How does a small helical protein hold on to a surface that mixes oily side chains with charges and backbone polar groups? It must cover the first without stranding the others away from water. That is the problem posed by this site on a bacterial sugar isomerase of the D-lyxose/D-mannose family.

Target sequence: MIRRREWKKACDWAWNFVKESGFIVKNKEIDSIEIADLGLNEFNITGLHILSLFSTEWVGAKLLILKPNQFFPEHKHPPLEKEKFPGKTEVIRGQWGEFHLVVPGNITCNPKSNPPLHRKKYIDIWHEIVIHPGDQYIISPNTWHWFQAGPEGAIVWSISSKLTDAEDKFKDPQVKRKTVIVDDYSD

Starting minibinder, 64 residues: MEDIREMDDDELEELRERMARAPDRAARAGDVERGLALAVEFLTGFSRAKTPEDLRELAERLEQ

Structure prediction before any mutation:
């Protein structure tokens, strides 16, 4: 869960970061910012800001927005058997800063990513792809991945087939993908 | 010269909806790869636009 004041601060930060990066946004889109605190009570270290750009029945696009060194845990976009859907295909394309995408493959010798030490027990892939502005990578359905922003933060596009974020599967069983906002006046 | 950041919110929203139709239609027809490529073209042109007219021209191109 996340306190309303912390949630509001995260939304305002992400909004200003996107605007300063030069990405064109409409004023109403500030209300479309999602904060994924993952239920881990360390949003500024482990978490994600998301700005939805559009979502149709067949294609979705959003910005993934990260504070300096912010980490997002290992997860995948699994098949949905009832719908005979193979899982979300996701195109990651750099907009601003460095985005360190980690996928299965040969272990990267000297990675730029440095995930929080207490999160490493839920990481078992270490092939790092550094995404600079304009670089692009396609994540196939049902593929484990994680990411971390570089030291100045990062903004990437996430363009995908059918959006299925609620169906994401995480290595860390503590992760709660749905954000719960709590009032500030309680302890 | 028009500043894209001062663009009317309703016009910007309409243009984004127009630009999303082509990738959606292609993906709906089963051509997921083409749908995603059109969405990349949409966002690439969107990020490079300097004036509202650039966005209007992008929307027209995607509709053809």
């Amino acid at each position: 869960m996340i306190r309303r004041r912390e949630w509001k601060k995260a939304c305002d930060w992400a909004w200003n970061f996107v605007k300063e990066s030069g990405f064109i946004v409409k004023n109403k889109e500030i209300d479309s910012i999602e904060i994924a605190d993952l239920g881990l009570n360390e949003f500024n270290i482990t978490g994600l800001h998301i700005l939805s750009l559009f979502s149709t029945e067949w294609v979705g696009a959003k910005l993934l927005i990260l504070k300096p060194n912010q980490f997002f845990p290992e997860h995948k976009h699994p098949p949905l058997e009832k719908e005979k859907f193979p899982g979300k295909t996701e195109v990651i394309r750099g907009q601003w800063g460095e985005f360190h995408l980690v996928v299965p493959g040969n272990i990267t010798c000297n990675p730029k990513s440095n995930p929080p030490l207490h999160r490493k027990k839920y990481i078992d892939i270490w092939h790092e792809i550094v995404i600079h502005p304009g670089d692009q990578y396609i994540i196939s359905p049902n593929t484990w991945h994680w990411f971390q922003a570089g030291p100045e933060g990062a903004i990437v596009w996430s363009i995908s087939s059918k959006l299925t974020d609620a169906e994401d599967k995480f290595k860390d069983p503590q992760v709660k993908r749905k954000t719960v906002i709590v009032d500030d006046y309680s302890d | 010269m028009e500043d894209i950041r001062e663009m009317d919110d309703d016009e910007l929203e309409e243009l984004r909806e127009r630009m999303a139709r082509a990738p959606d239609r292609a993906a709906r027809a089963g051509d997921v790869e083409r749908g995603l490529a059109l969405a990349v073209e949409f966002l690439t042109g969107f990020s490079r636009a300097k004036t509202p007219e650039d966005l209007r021209e992008l929307a027209e191109r995607l509709e053809q």

Every structure, gain, loss and tie here is computed rather than measured. Each step mutates the best binder so far, called the reference.

## Step 1: Positions 9, 13 and 42

Problem: If we make Asp9→Glu, Glu13→Asp and Phe42→Met, does predicted binding suffer?

Solution: Yes, and we keep the starting design. There, Glu13 forms a salt bridge with target Lys26, Phe42 rests on target Phe54, and Asp9 only grazes the surface. Shortening the bridging acid or losing the ring may hurt, but the variant cannot be placed reliably.

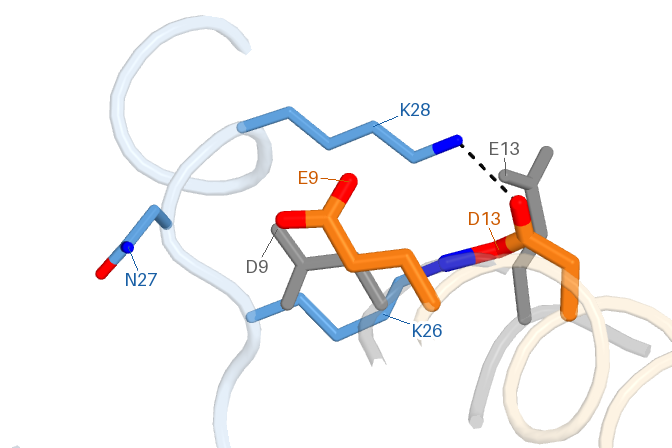
Asp9→Glu and Glu13→Asp, with old side chains gray and new ones orange, beside target Lys26, Asn27 and Lys28 in blue. Each close-up shows one of several predicted models, with close polar atoms joined by dashes; the text follows the consensus of the predictions, so the two can differ.

## Step 2: Positions 9, 12 and 24

Problem: With Asp9→Asn, Leu12→Glu and Asp24→Glu, is modelled binding stronger or weaker?

Solution: Weaker, with no dependable bound structure. In the reference, Leu12 lies against target Lys26, while Asp24 hydrogen-bonds to target Thr56 and the Trp58 backbone. A new charge or a longer reach could disturb these contacts.

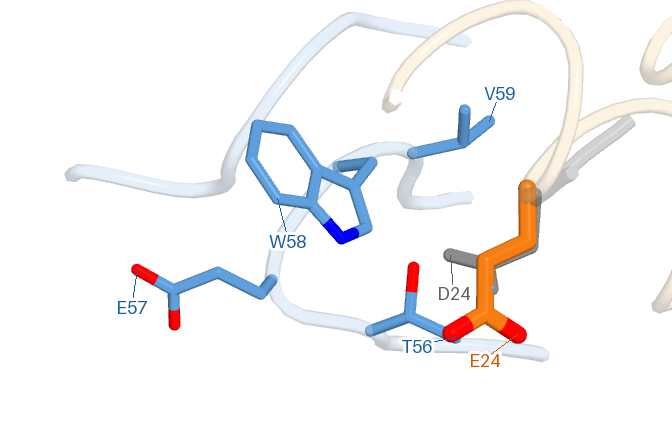
Asp24→Glu near target Thr56 and Trp58.

## Step 3: Positions 16 and 24

Problem: Do Arg16→Tyr and Asp24→Glu do anything to binding?

Solution: Yes, they are predicted to weaken it, and the new contacts are uncertain. Arg16 pairs with target Glu29 and hydrogen-bonds to the target's Leu53 backbone. Tyrosine cannot supply that salt bridge, though either mutation could be responsible.

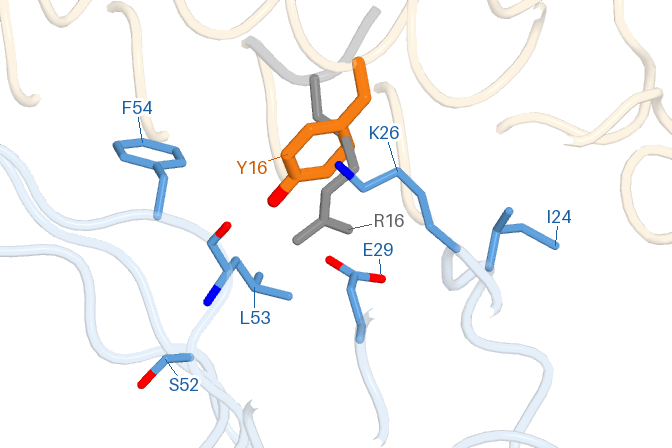
Arg16→Tyr near target Glu29 and Leu53.

## Step 4: Position 47

Problem: How does Ser47→Gln compare with the reference in predicted affinity?

Solution: It far outperforms the reference and replaces it. Serine scarcely reaches target Gln95 and Trp157; glutamine lies against target Phe23 and Ile24 and hydrogen-bonds to the latter's backbone. Reaching this loop plausibly explains the gain. Elsewhere, Leu43 picks up target Phe54, while Thr44 leaves target Trp157.

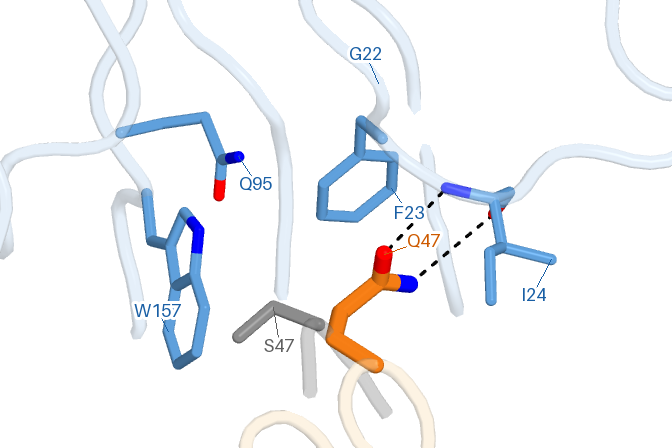
Ser47→Gln with target Phe23, Ile24, Gln95 and Trp157.

## Step 5: Position 32

Problem: Would binding suffer from Val32→Thr?

Solution: No, it is expected to hold steady, and valine stays. These similarly shaped residues both merely brush target Thr89 and Ser161, so the hydroxyl seems to add little.

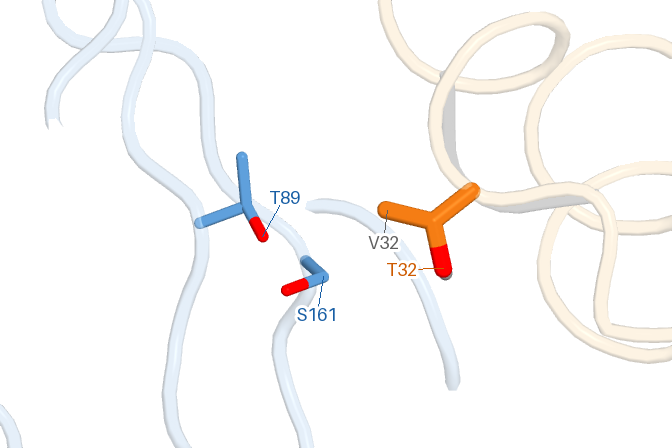
Val32→Thr beside target Thr89 and Ser161.

## Step 6: Positions 24, 27 and 36

Problem: Pick the word for predicted binding after Asp24→Leu, Ala27→Met and Leu36→Asn: stronger or weaker?

Solution: Weaker by far, with no trustworthy placement. Leucine lacks the carboxylate Asp24 offers target Thr56, and methionine may crowd target Trp58 where Ala27 fits. Asparagine puts a polar amide where Leu36 covers the target's strands around Ile159. Any of these could contribute.

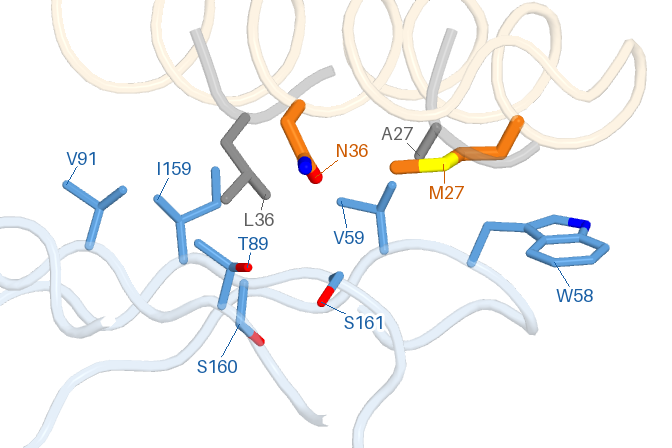
Leu36→Asn and Ala27→Met with target Trp58, Thr89 and Ile159.

## Step 7: Positions 12, 13 and 49

Problem: Do Leu12→Val, Glu13→Lys and Ala49→Leu affect binding at all?

Solution: Yes, computed binding weakens sharply. Residue 12 still touches target Lys26, residue 13 has no stable partner before or after, and residue 49 loses only a glancing contact with target Ile24. Leu43 also leaves target Leu53, but these shifts hardly explain so large a loss.

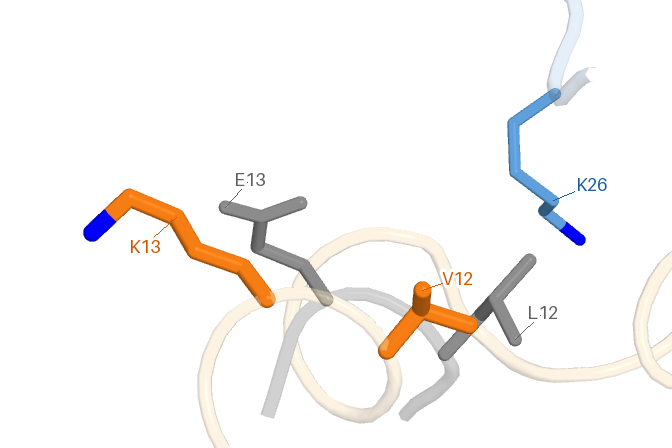
Leu12→Val and Glu13→Lys near target Lys26.

## Step 8: Positions 39, 40 and 47

Problem: Where do Ala39→Arg, Val40→Ala and Gln47→Tyr leave predicted affinity?

Solution: Far short of the reference, with the binding geometry unresolved. Arginine brings bulk and charge near the target's nonpolar Phe54, Val59 and Ile159. Alanine offers target Ile159 less surface than Val40 does, and tyrosine may forfeit Gln47's backbone hydrogen bond. We cannot separate these costs.

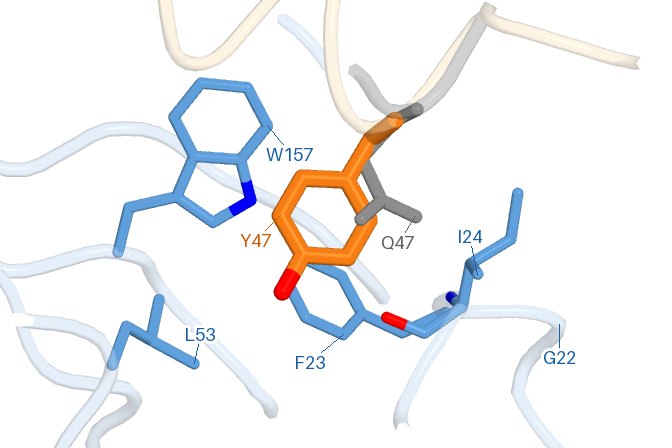
Gln47→Tyr, laid onto the earlier design's pose, near target Phe23, Ile24 and Trp157.

## Step 9: Positions 4 and 43

Problem: If we make Ile4→Ala and Leu43→Ala, does binding suffer?

Solution: No, it is predicted to improve, and both mutations enter the reference. Leu43, on the second helix, touches target Leu53, Phe54, Trp157 and Ile159; alanine keeps only Trp157. Yet Ala4 settles against target Ile24, which isoleucine only skims, and Asp9 gains a hydrogen bond to the target's Asn27 backbone. Less bulk may let the binder reseat, although Asp24 loses its bonds to the target backbone.

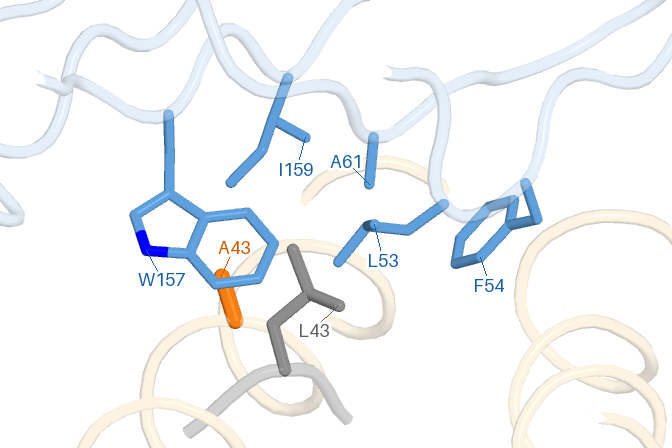
Leu43→Ala among target Leu53, Phe54, Trp157 and Ile159.

## Step 10: Positions 9, 47 and 57

Problem: Stronger or weaker: what is predicted for Asp9→Glu, Gln47→Pro and Glu57→Arg?

Solution: Much weaker binding, and no clear docking arrangement. In this reference, Gln47 hydrogen-bonds to target Arg93 and the Gly94 backbone, which proline's side chain cannot do. Lengthening Asp9 could also strain its bonds to the target's Asn27 and Lys28 backbone. Binder Glu57 has no lasting contact to lose.

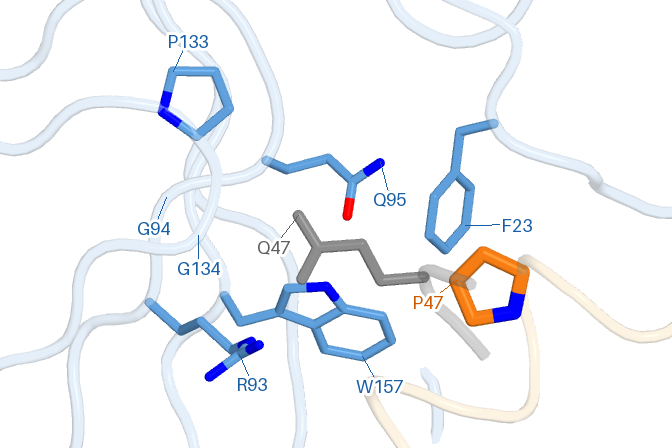
Gln47→Pro near target Arg93, Gly94 and Gln95.

## Step 11: Positions 42 and 55

Problem: Do Phe42→Met and Leu55→Phe change anything?

Solution: Yes, they greatly weaken modelled binding. Phe42 spans target Leu53, Phe54, Ala61 and Trp157, whereas methionine reaches only Phe54. On the third helix, Phe55 gives up leucine's contact with target Ile24. Lost nonpolar packing is a plausible cause, but neither mutation is isolated.

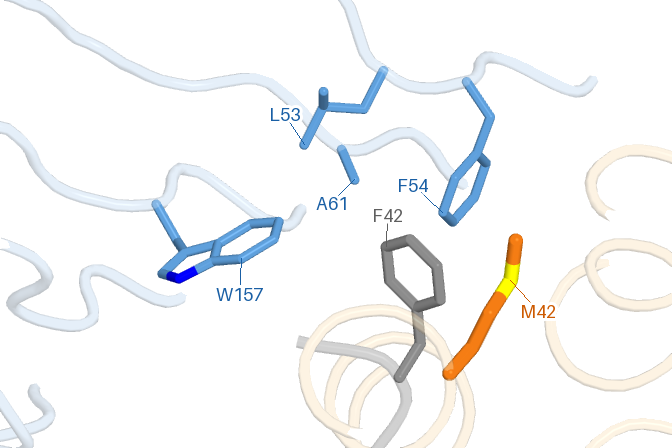
Phe42→Met among target Leu53, Phe54, Ala61 and Trp157.

## Step 12: Position 47

Problem: How does Gln47→Pro alone measure up in predicted affinity?

Solution: It falls far below the reference and finds no convincing position on the target. Losing glutamine's hydrogen bonds to target Arg93 and Gly94 apparently goes uncompensated in this sequence. Proline, lacking a backbone NH, may also disturb the helix near its end.

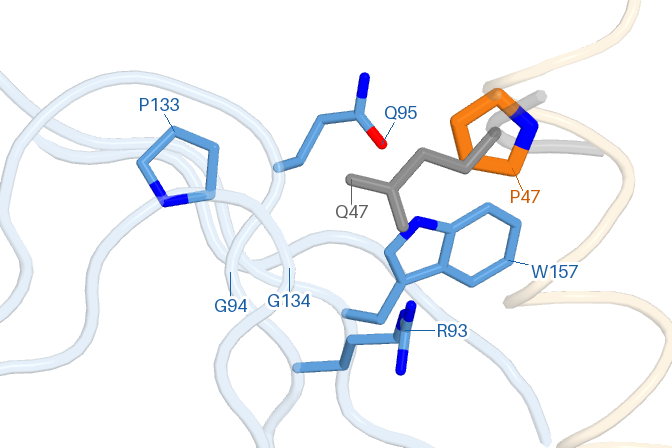
Gln47→Pro beside target Arg93, Gly94, Gln95 and Trp157.

## Step 13: Positions 19, 46 and 47

Problem: Would Met19→Phe, Phe46→Tyr and Gln47→Pro together harm binding?

Solution: No, predicted binding improves, and this becomes the reference. Phe19 meets target Phe54, where methionine has no steady contact. Tyr46 keeps a ring against target Phe23 and Ile24 and adds a hydrogen bond to the latter's backbone. Pro47 nestles against target Phe23, Gln95 and Trp157. Since proline alone does badly, one or both companions evidently change how it is accommodated.

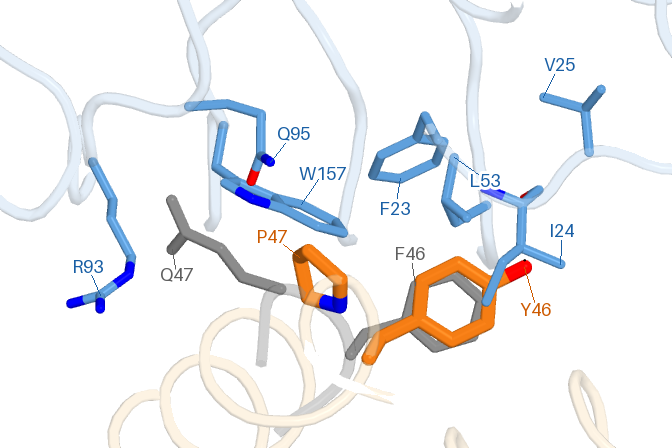
Phe46→Tyr and Gln47→Pro with target Phe23, Ile24, Gln95 and Trp157.

## Step 14: Position 20

Problem: Is computed binding stronger or weaker with Ala20→Arg?

Solution: Neither; it is about equal, so alanine stays. Arginine keeps target Phe54 and reaches Thr56 too, but binder Phe19 loses its contact with Phe54, perhaps cancelling the benefit.

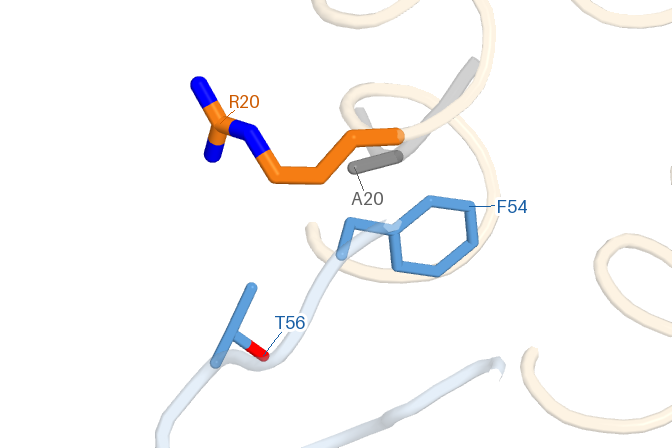
Ala20→Arg beside target Phe54 and Thr56.

## Step 15: Position 55

Problem: Does Leu55→Ile do anything to binding?

Solution: Not really; the prediction is neutral, and we keep leucine. Both isomers present similar nonpolar surface to target Ile24.

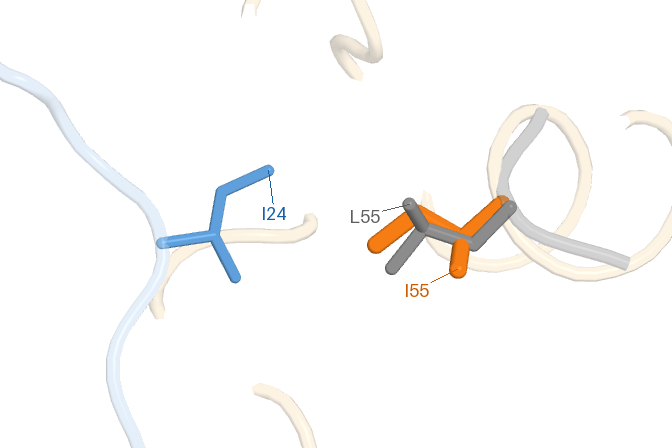
Leu55→Ile beside target Ile24.

## Step 16: Position 42

Problem: How does Phe42→Leu compare in expected affinity?

Solution: It closely matches the reference, which stands. Leucine retains only target Phe54, but Tyr46 gains target Trp157 and Ala39 gains target Ile159, possibly compensating. The similar contact loss with methionine therefore need not explain step 11.

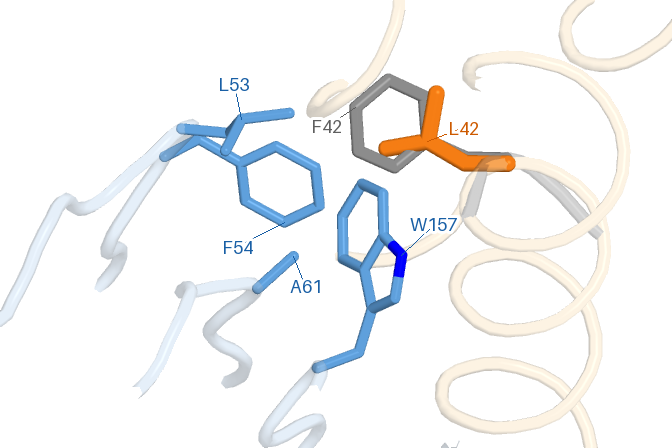
Phe42→Leu among target Leu53, Phe54, Ala61 and Trp157.

## Step 17: Positions 24 and 40

Problem: Does binding suffer with Asp24→Glu and Val40→Leu?

Solution: No, it holds steady in the model, and neither is kept. Glu24 trades a hydrogen bond to target Thr56 for contact with target Trp58, while Leu40 covers target Val91 and Ile159 as valine does. That hydrogen bond seems dispensable here.

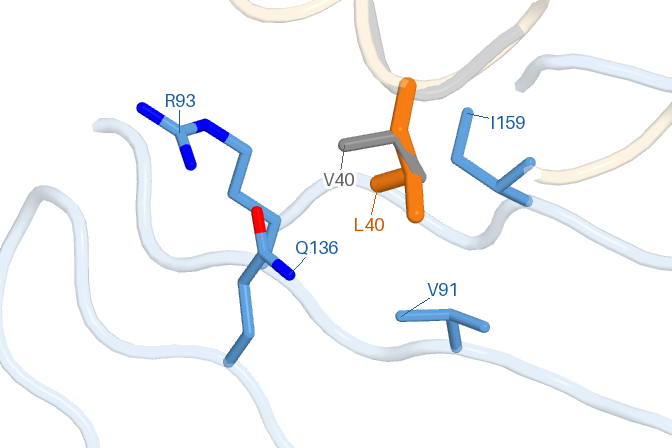
Val40→Leu near target Val91 and Ile159.

## Step 18: Positions 29, 43 and 44

Problem: Do Ala29→Asn, Ala43→Phe and Thr44→Val make predicted binding stronger or weaker?

Solution: Much weaker, leaving the complex poorly defined. Phenylalanine may be too large where Ala43 meets target Trp157, and valine removes Thr44's hydroxyl beside target Arg93. Ala29 has no regular target partner. Crowding fits step 9 but remains an inference.

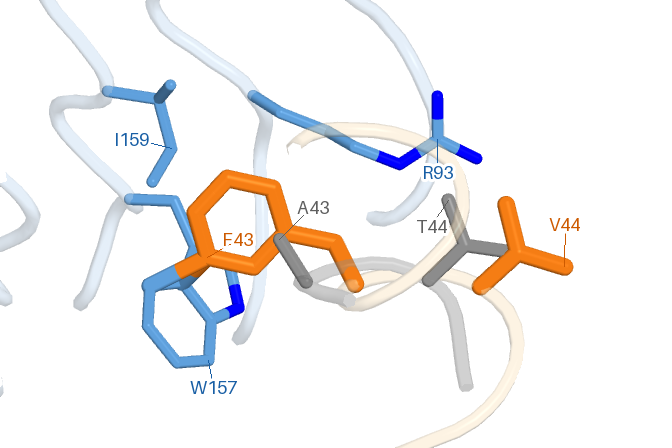
Ala43→Phe and Thr44→Val near target Arg93, Trp157 and Ile159.

## What this target wants

The best design comes from step 13 and is predicted to bind far better than the start. It carries Ile4→Ala, Met19→Phe, Leu43→Ala, Phe46→Tyr and Ser47→Pro.

Final sequence: MEDAREMDDDELEELRERFARAPDRAARAGDVERGLALAVEFATGYPRAKTPEDLRELAERLEQ

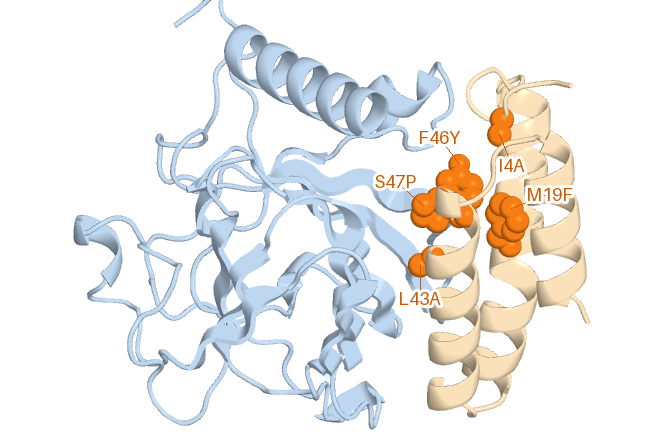
The final complex, with the target pale blue, the binder pale orange and side chains that differ from the start as orange spheres.

The predictions favor a nonpolar helix face against the target's strands: Leu36, valine or leucine at 40, phenylalanine or leucine at 42, and a small residue at 43 facing target Trp157. Around target Phe23 and Ile24, they favor packing plus a backbone hydrogen bond, supplied finally by Tyr46, with Ala4 and leucine or isoleucine at 55 alongside. Position 47 depends on context: glutamine gives the only gain traced to one mutation, while proline succeeds only in the company of Phe19 and Tyr46.

On the first helix, the favored design sets Asp9 against the target's loop backbone, Arg16 against target Glu29, Phe19 against target Phe54, and an acid at 24 near target Thr56. The predictions argue against introducing Pro47 alone. More tentatively, because these mutations come in groups, they disfavor large side chains at 39, 43 and 55, a polar residue at 36, and removing the charge at 16.